# A minibinder against a fasciclin domain

The surface covered by the starting binder combined a target strand, a nearby helix and a neighboring hairpin. The target was a fasciclin domain-containing protein from Balneolaceae, possibly one domain of it, and the binder had 63 residues.

Target sequence: MRPLLLTLFLSLLLNSCMQDKKPVPQQNPEVPNNIMSEEMTILDFISEKEDFSNFLHLIKHVNLDDTLDQEGSFTLLIPSNKAMDKISPEKIEYLLKKENKGLLTEIIELHFVREKYRLNELTNKQELNTFRPTSNIHVRIKENSLTLSQGIPVNSFVGFSNGNIIVVDRILVHLTI

Starting binder: MRYYYEVIFDPDPENPTLTLTFRAGGKSVKRTASLKGLDSEEFRDVIKRQYIEAAEEILRLLQ

Predicted structure:
């Protein structure tokens, strides 16, 4: 009857950690999918994907990877390695210098959105608040597409129980308030 | 049991599509829908419908 049935069923499954769903005689032991063995975090997901390794390296350099592993709901805007390849190696070396850790931290914080949004909730909000208090992201639906500030397309979205990922095609360095 | 879903948009002007993949409990469901000719409200409705239908199907597979 209501979308609450989906939420209720998933909640019941999560609360029944030792529950069976079926007494099935086992003929072959290689059946389970280990993706669902424990709560998946944003950090778990991006660590398993080679395509996010370059940005994850920057997150770890500024010690924000612990934030990705913590409880709480947020959305990560993550550039793919293809997006990161648009940045010259010299610029990356500059950002990784010890004296520039503050600048890199500010850049990385632009990619952290304070609240978790479902995809359709994201399209219903015009403004998303980042970890940089004066920097917000504007969401727009135009011509059957979803874009962020500065015309950044949303081509991929991943939703988790405790957070979301939006894959972007460039690193975010300046956002208009 | 944990779940996640992935949505991939194909922005082809002649055949724009959305593909949603829902994963839970070792099962997965994939659904593709056309985005052609939709206004912004219809766009949001298609996303919501694909999510709900994929979630309902995954729940049947888990029973």
């Amino acid at each position: 009857m209501r979308p609450l049935l989906l939420t209720l069923f998933l909640s019941l499954l999560l609360n029944s950690c030792m529950q069976d769903k079926k007494p099935v005689p086992q003929q072959n032991p290689e059946v389970p999918n280990n993706i669902m063995s424990e709560e998946m975090t944003i950090l778990d997901f991006i660590s398993e994907k080679e395509d996010f390794s370059n940005f994850l390296h920057l997150i770890k350099h500024v010690n924000l990877d612990d934030t990705l592993d913590q409880e709480g709901s947020f959305t990560l805007l993550i550039p793919s390695n293809k997006a990161m390849d648009k940045i010259s190696p010299e610029k990356i070396e500059y950002l990784l210098k010890k004296e520039n850790k503050g600048l890199l931290t500010e850049i990385i914080e632009l990619h952290f959105v304070r609240e978790k949004y479902r995809l359709n909730e994201l399209t219903n909000k015009q403004e998303l608040n980042t970890f940089r208090p004066t920097s917000n992201i504007h969401v727009r639906i135009k011509e059957n597409s979803l874009t962020l500030s500065q015309g950044i397309p949303v081509n991929s979205f991943v939703g988790f129980s405790n957070g979301n990922i939006i894959v972007v095609d460039r690193i975010l360095v300046h956002l208009t308030i | 049991m944990r779940y996640y879903y992935e949505v991939i948009f194909d922005p082809d002007p002649e055949n724009p599509t959305l593909t949603l993949t829902f994963r839970a409990g070792g099962k997965s469901v994939k659904r593709t829908a056309s985005l052609k000719g939709l206004d912004s409200e219809e766009f949001r409705d298609v996303i919501k419908r694909q999510y709900i239908e994929a979630a309902e199907e995954i729940l049947r597979l888990l029973q």

The binder's first strand paired with the target's through backbone hydrogen bonds, from binder Y5, V7 and F9 to target G159, F157 and N155. Its helix lay against target L119, T123 and I141. Nothing was measured experimentally: structures were computed, and each effect was judged from a model's assessment of the interface.

Each variant was made from the best design so far and compared with it. Residues below belong to the binder unless marked as the target's.

## The strand pairing and its flanks

The first variant combined G37D, R44E and A55K. G37 had grazed target N144, R44 had packed on target I141 and hydrogen-bonded to the backbone of target T123, and A55 had made no steady contact. The edits were predicted to destabilize the complex. The binder shifted, and E44 only brushed target L5 and N120. Glutamate cannot donate arginine's hydrogen bond, a plausible part of the cost.

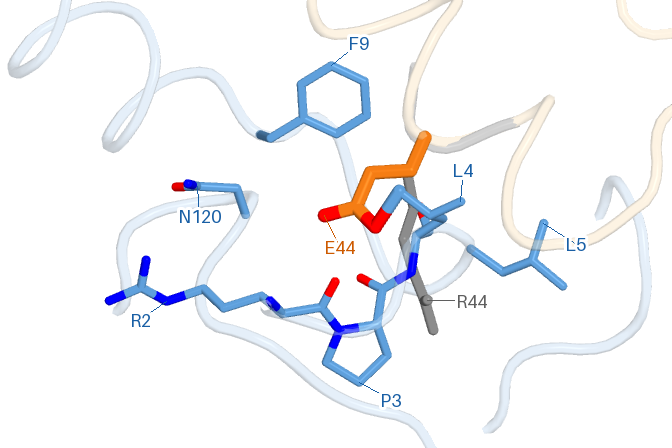
R44E near target L5 and N120, with the old binder laid onto the new pose (old side chain gray, new orange, target residues blue). The close-ups each come from a single predicted structure, whose polar contacts are dashed; a bond that most other predictions lack is treated as absent in the text.

Y5L and V7A altered two strand-pairing residues: Y5 had rested on target F157 and G159, and V7 on target L119. Predicted affinity was far lower, and the model could not place the binder reliably. Smaller side chains probably left this hydrophobic face poorly covered.

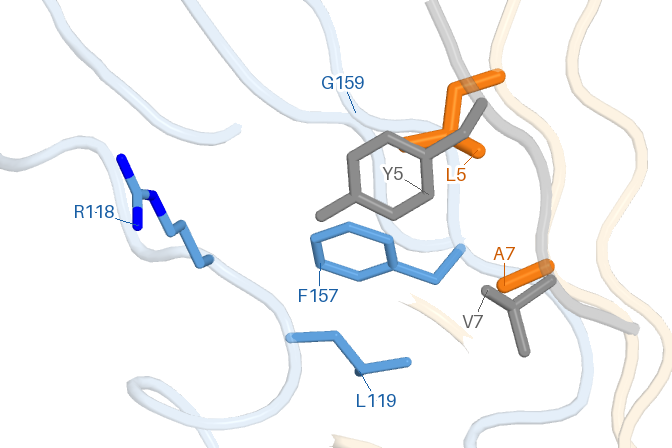
Y5L and V7A on the earlier pose, beside target L119, F157 and G159.

Y3W, E6D and L62I came next. Y3 had touched target S161, E6 had packed on target V158, and L62 had lacked a steady partner. The variant was predicted to bind much worse, and its placement was uncertain. Aspartate is shorter and less suited to strands than glutamate, which may have weakened the pairing.

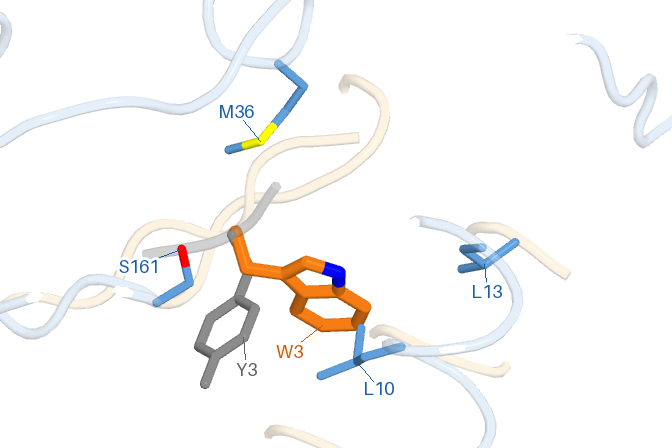
Y3W on the earlier pose, near target M36 and S161.

R2W replaced an arginine lying against target E38, while Y4P replaced a ring packed on target M40, F45 and F160. The predicted effect was strongly negative. The binder adopted a different pose, with W2 on target F9, L12 and I177 and P4 backbone-bonded to target L175. Proline lacks a backbone NH and likely distorted the pairing strand.

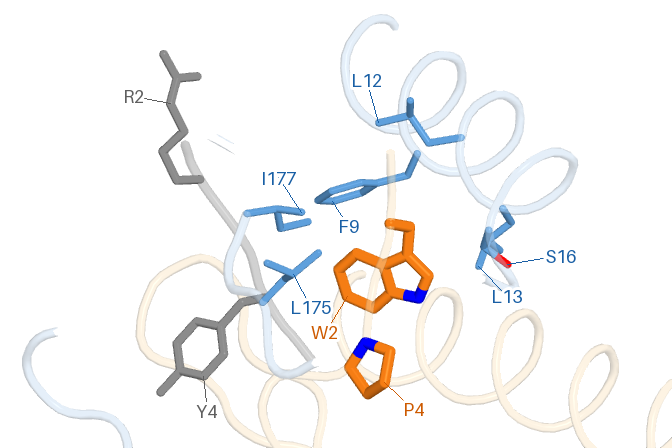
R2W and Y4P near target F9, L12, L175 and I177, with the old binder laid onto the new pose.

Y4L and R44H changed both the ring on target M40, F45 and F160 and the hydrogen-bond donor to target T123. Together they were predicted to be severely damaging, and no dependable pose emerged. Leucine may have fitted the aromatic patch poorly, and histidine lacks arginine's reach.

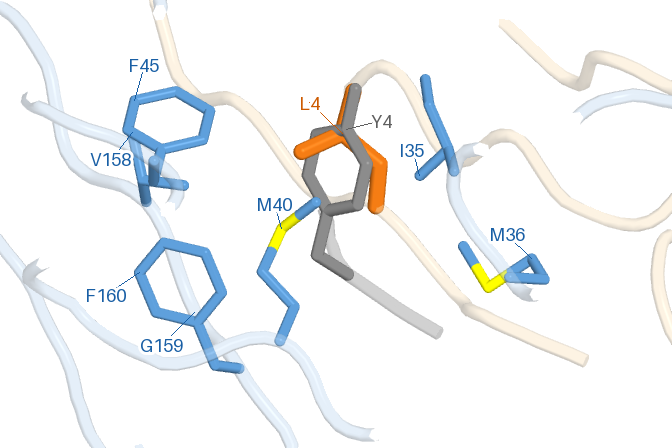
Y4L on the earlier pose, facing target M40, F45 and F160.

Y4S removed the same ring, alongside K36L at a residue that had skimmed target N144. Predicted affinity was lower. In a shifted pose, S4 retained only target F160, while L36 still skimmed target N144. New contacts from M1 and Y3 apparently did not make up for the uncovered patch.

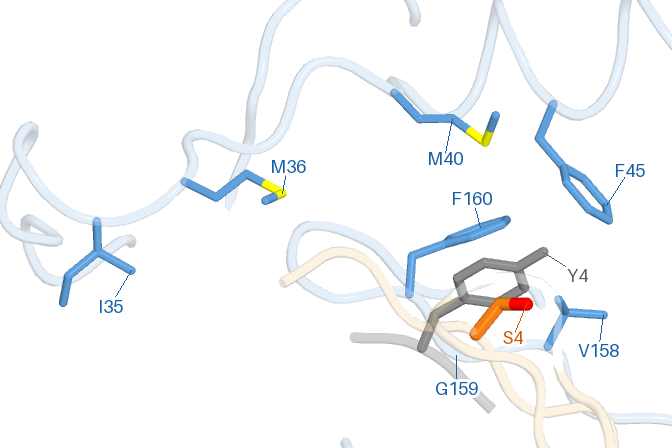
Y4S beside target M40, F45 and F160.

## The hairpin contact and the binder's supporting residues

Of the residues changed by F22L, L38A and I58V, only L38 had reached the target, lightly touching its N144. The variant was predicted to destabilize the complex greatly and had no trustworthy pose. The contacts did not explain this; shrinking three hydrophobic residues may have loosened the binder's own core.

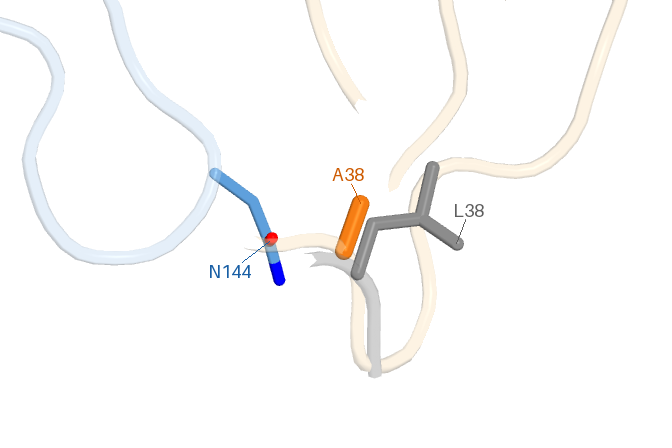
L38A on the earlier pose, near target N144.

Y3W, at the contact with target S161, returned with A24P and L59V, at positions without steady contacts. This variant was predicted to bind worse. The pose moved, and W3 added target V31 and M36. Tryptophan could therefore be accommodated, and proline in the binder's second strand was a likelier culprit.

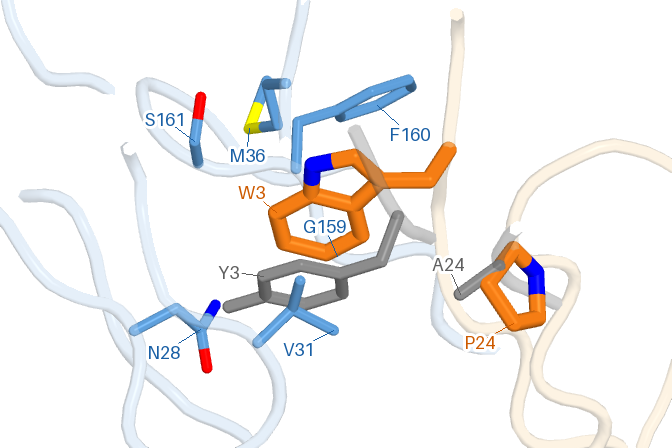
Y3W and A24P near target V31, M36 and S161, with the old binder laid onto the new pose.

F43I changed a ring nestled against target I141, N144 and S145, and L62Y changed a residue off the interface. Predicted affinity fell sharply, leaving the docking unresolved. Branched isoleucine probably could not reproduce the ring's broad contact with the hairpin.

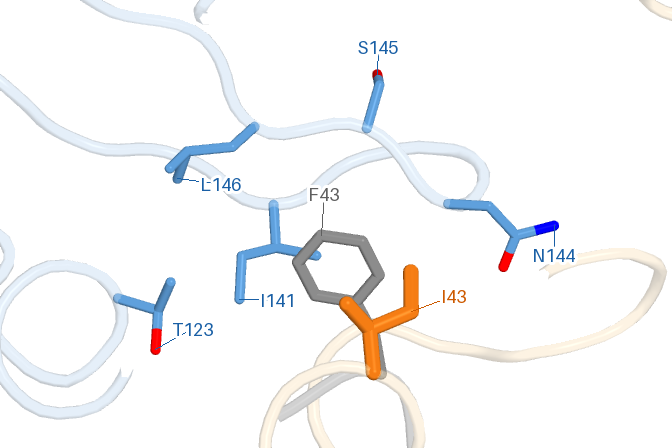
F43I on the earlier pose, facing target I141, N144 and S145.

Y4F and Y5F removed the hydroxyls from rings lying on target M40, F45, F160, F157 and G159, again with L62Y. The predicted effect was large and negative, with no convincing pose. Either the hydroxyls mattered or Y62, shared with the preceding variant, was disruptive.

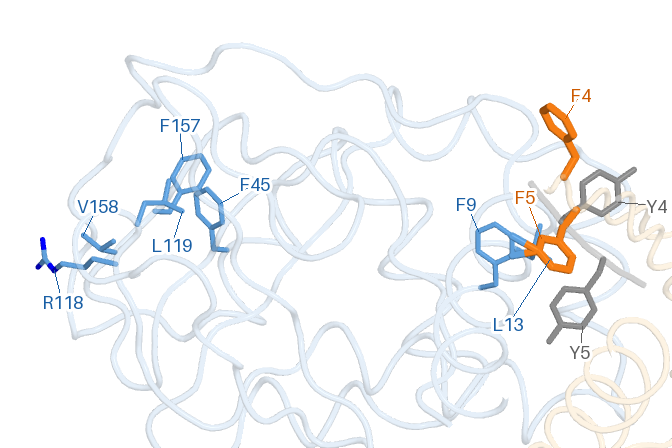
Y5F and Y4F with target F45, L119 and F157.

R23I, L35E and R44W followed. R23 had no steady partner, L35 had packed on target N144 and bonded to it through the backbone, and R44 had engaged target T123 and I141. The set was predicted to be highly damaging, and the binder's position became uncertain. A charge replacing leucine and a rigid ring replacing arginine could each have contributed.

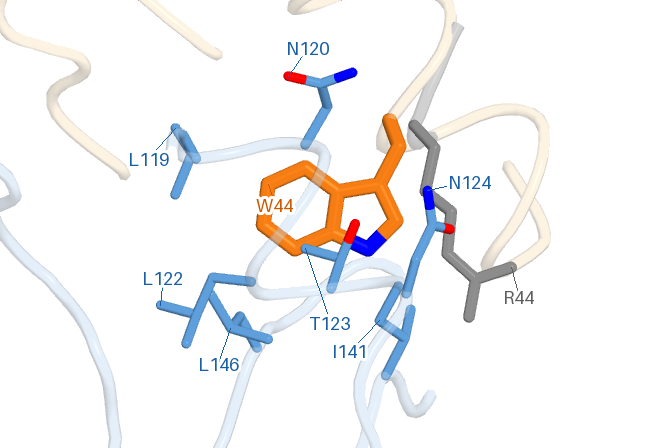
R44W on the earlier pose, near target T123 and I141.

Y4E put a charge at the contact with target M40, F45 and F160, and F43Y added a hydroxyl at the contact with target I141, N144 and S145. The variant was predicted to bind far worse and found no reliable placement. Burying either polar group without a partner would likely be costly.

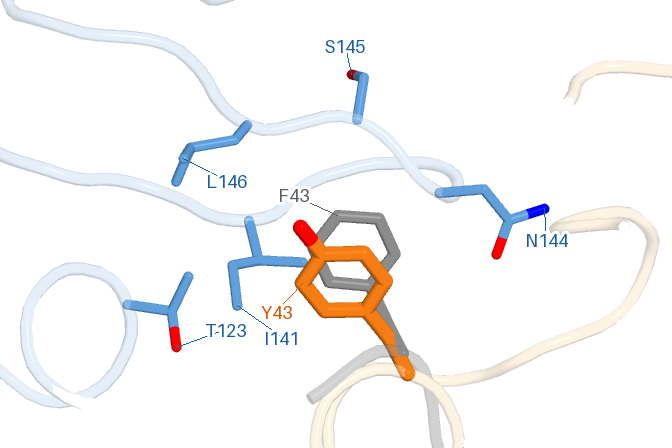
F43Y on the earlier pose, beside target I141, N144 and S145.

## The binder's helix and N-terminal end

Y51F and Q63L changed two residues that had made no steady target contact. They were predicted to be tolerated, with essentially unchanged affinity, and were not kept. F51 reached target L119 in a shifted pose and Y3 gained hydrogen bonds to target S161, so added contacts did not guarantee a benefit.

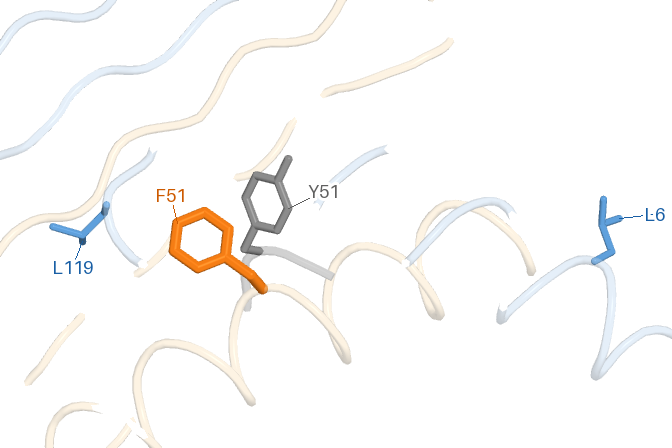
Y51F near target L6 and L119.

S40A and I47V trimmed helix residues that had packed on target I141 and L119, respectively. The pair was predicted to stabilize the complex and was carried forward. As the pose adjusted, A40 stayed on target I141, V47 added target N120, and F43 reached target L119. Smaller, nonpolar side chains may have let the helix settle closer.

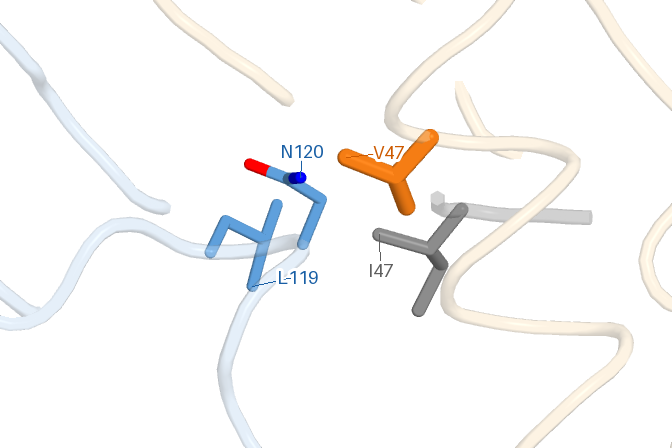
I47V against target L119 and N120.

M1Q and L35H were tried on this new background, where M1's backbone had bonded to target S37 and L35 had no steady contact. Predicted affinity was much lower. Yet Q1 kept the bond and added target I35, H35 touched target N144, and I52 reached target N28. These contacts left the loss unexplained, though leucine may have supported the binder's own loop.

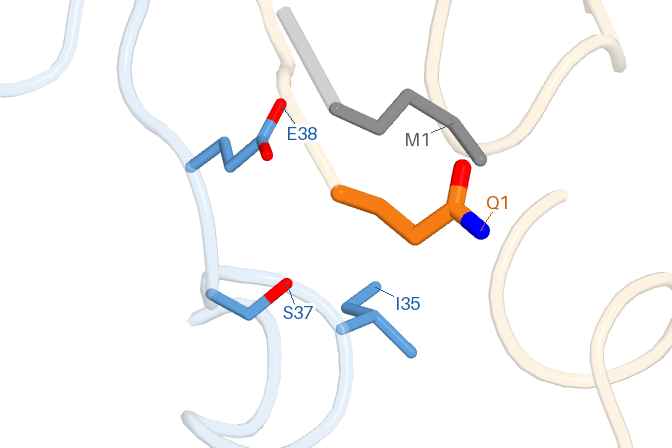
M1Q beside target I35, S37 and E38.

A55M enlarged a residue without a steady partner, and L59I reshaped one that by then lay on target P32 and I35. The edits were predicted to be advantageous, and both were retained. M55 reached target V31, I59 packed on target P32 and M36, and Y3 gained target F160. Longer hydrophobic reach probably suited this nonpolar stretch of target loop.

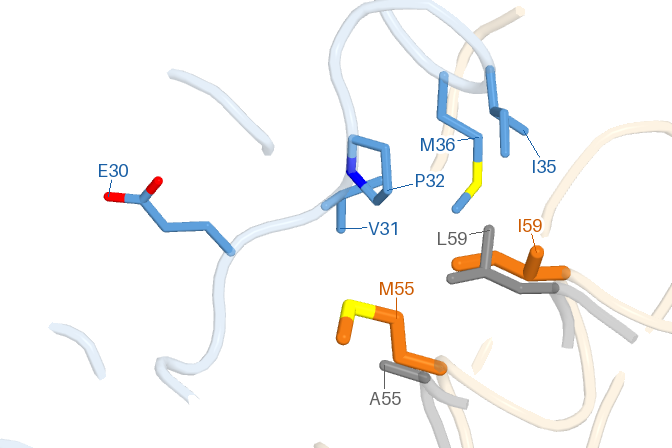
L59I and A55M along target V31, P32, I35 and M36.

R2D, E6Y and A24W were then combined. R2 had packed on target E38 and M40 and formed salt bridges with target E38, D44 and E48; E6 had lain on target V158, and A24 had grazed target M36. The predicted effect was severely negative, without a credible pose. The acidic patch may have repelled aspartate, and the two new rings may have crowded their surroundings.

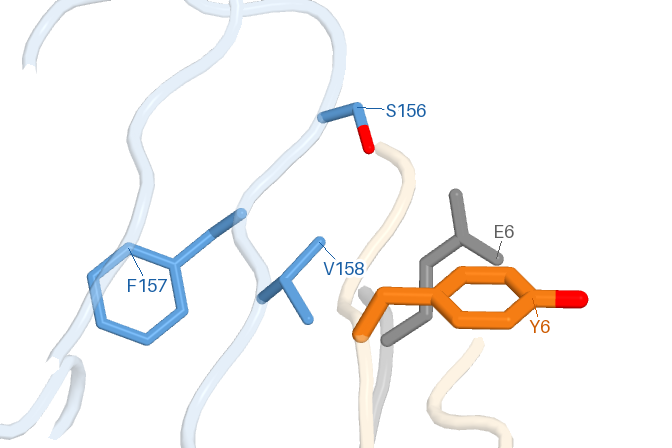
E6Y on the earlier pose, near target S156, F157 and V158.

R2A removed the same salt-bridging side chain, K48Q changed a residue packed on target N120, and R60K changed one off the interface. The variant was predicted to bind better and became the best design so far. A2 touched only target M40, while Q48 packed on target V24 and N120 and hydrogen-bonded to target N120 and the backbone of target P25. The pose shifted: Y4 picked up target M40, Y5 packed on and hydrogen-bonded to target L119, and Y3 lost target V31 and F160. Glutamine's amide plausibly helped link the target's loop and helix, and the salt bridges appeared dispensable.

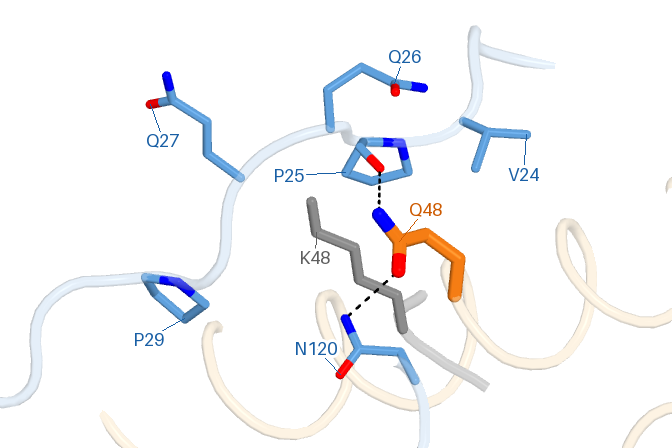
K48Q among target V24, P25 and N120.

## What this surface asks of a binder

The best design overall carried R2A, S40A, I47V, K48Q, A55M, L59I and R60K. It had a confidently modelled interface and was predicted to bind far better than the start.

Final binder: MAYYYEVIFDPDPENPTLTLTFRAGGKSVKRTASLKGLDAEEFRDVVQRQYIEAMEEIIKLLQ

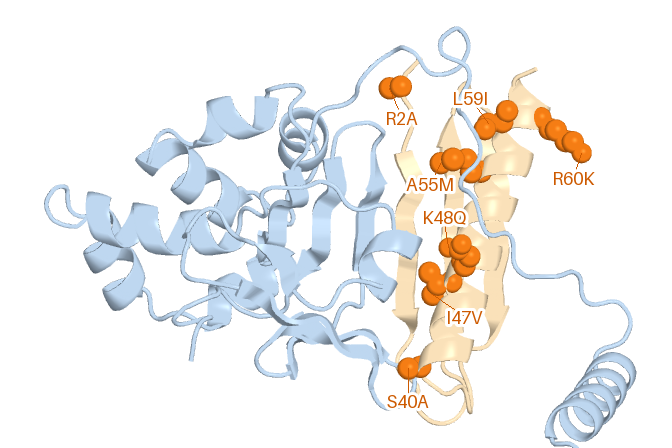
The final complex, with the target pale blue, the binder pale orange and side chains that differ from the start as orange spheres.

Because edits always came in groups, individual preferences remain inferences. The predictions favored an intact strand pairing, with Y4 on target M40, F45 and F160, Y5 on target F157 and G159, and hydrophobic V7 and F9 on target L119. Along the helix they favored F43 against the hairpin, R44 reaching the backbone of target T123, and small nonpolar residues at 40 and 47. An amide at 48 and hydrophobic side chains at 55 and 59 suited the target's N-terminal loop.

The predictions disfavored proline in the binder's strands, shrinking its likely core, an acid at 2 and polar replacements for L35. Every variant that replaced Y4, Y5, E6, F43 or R44 was predicted to bind worse, making these the positions to preserve.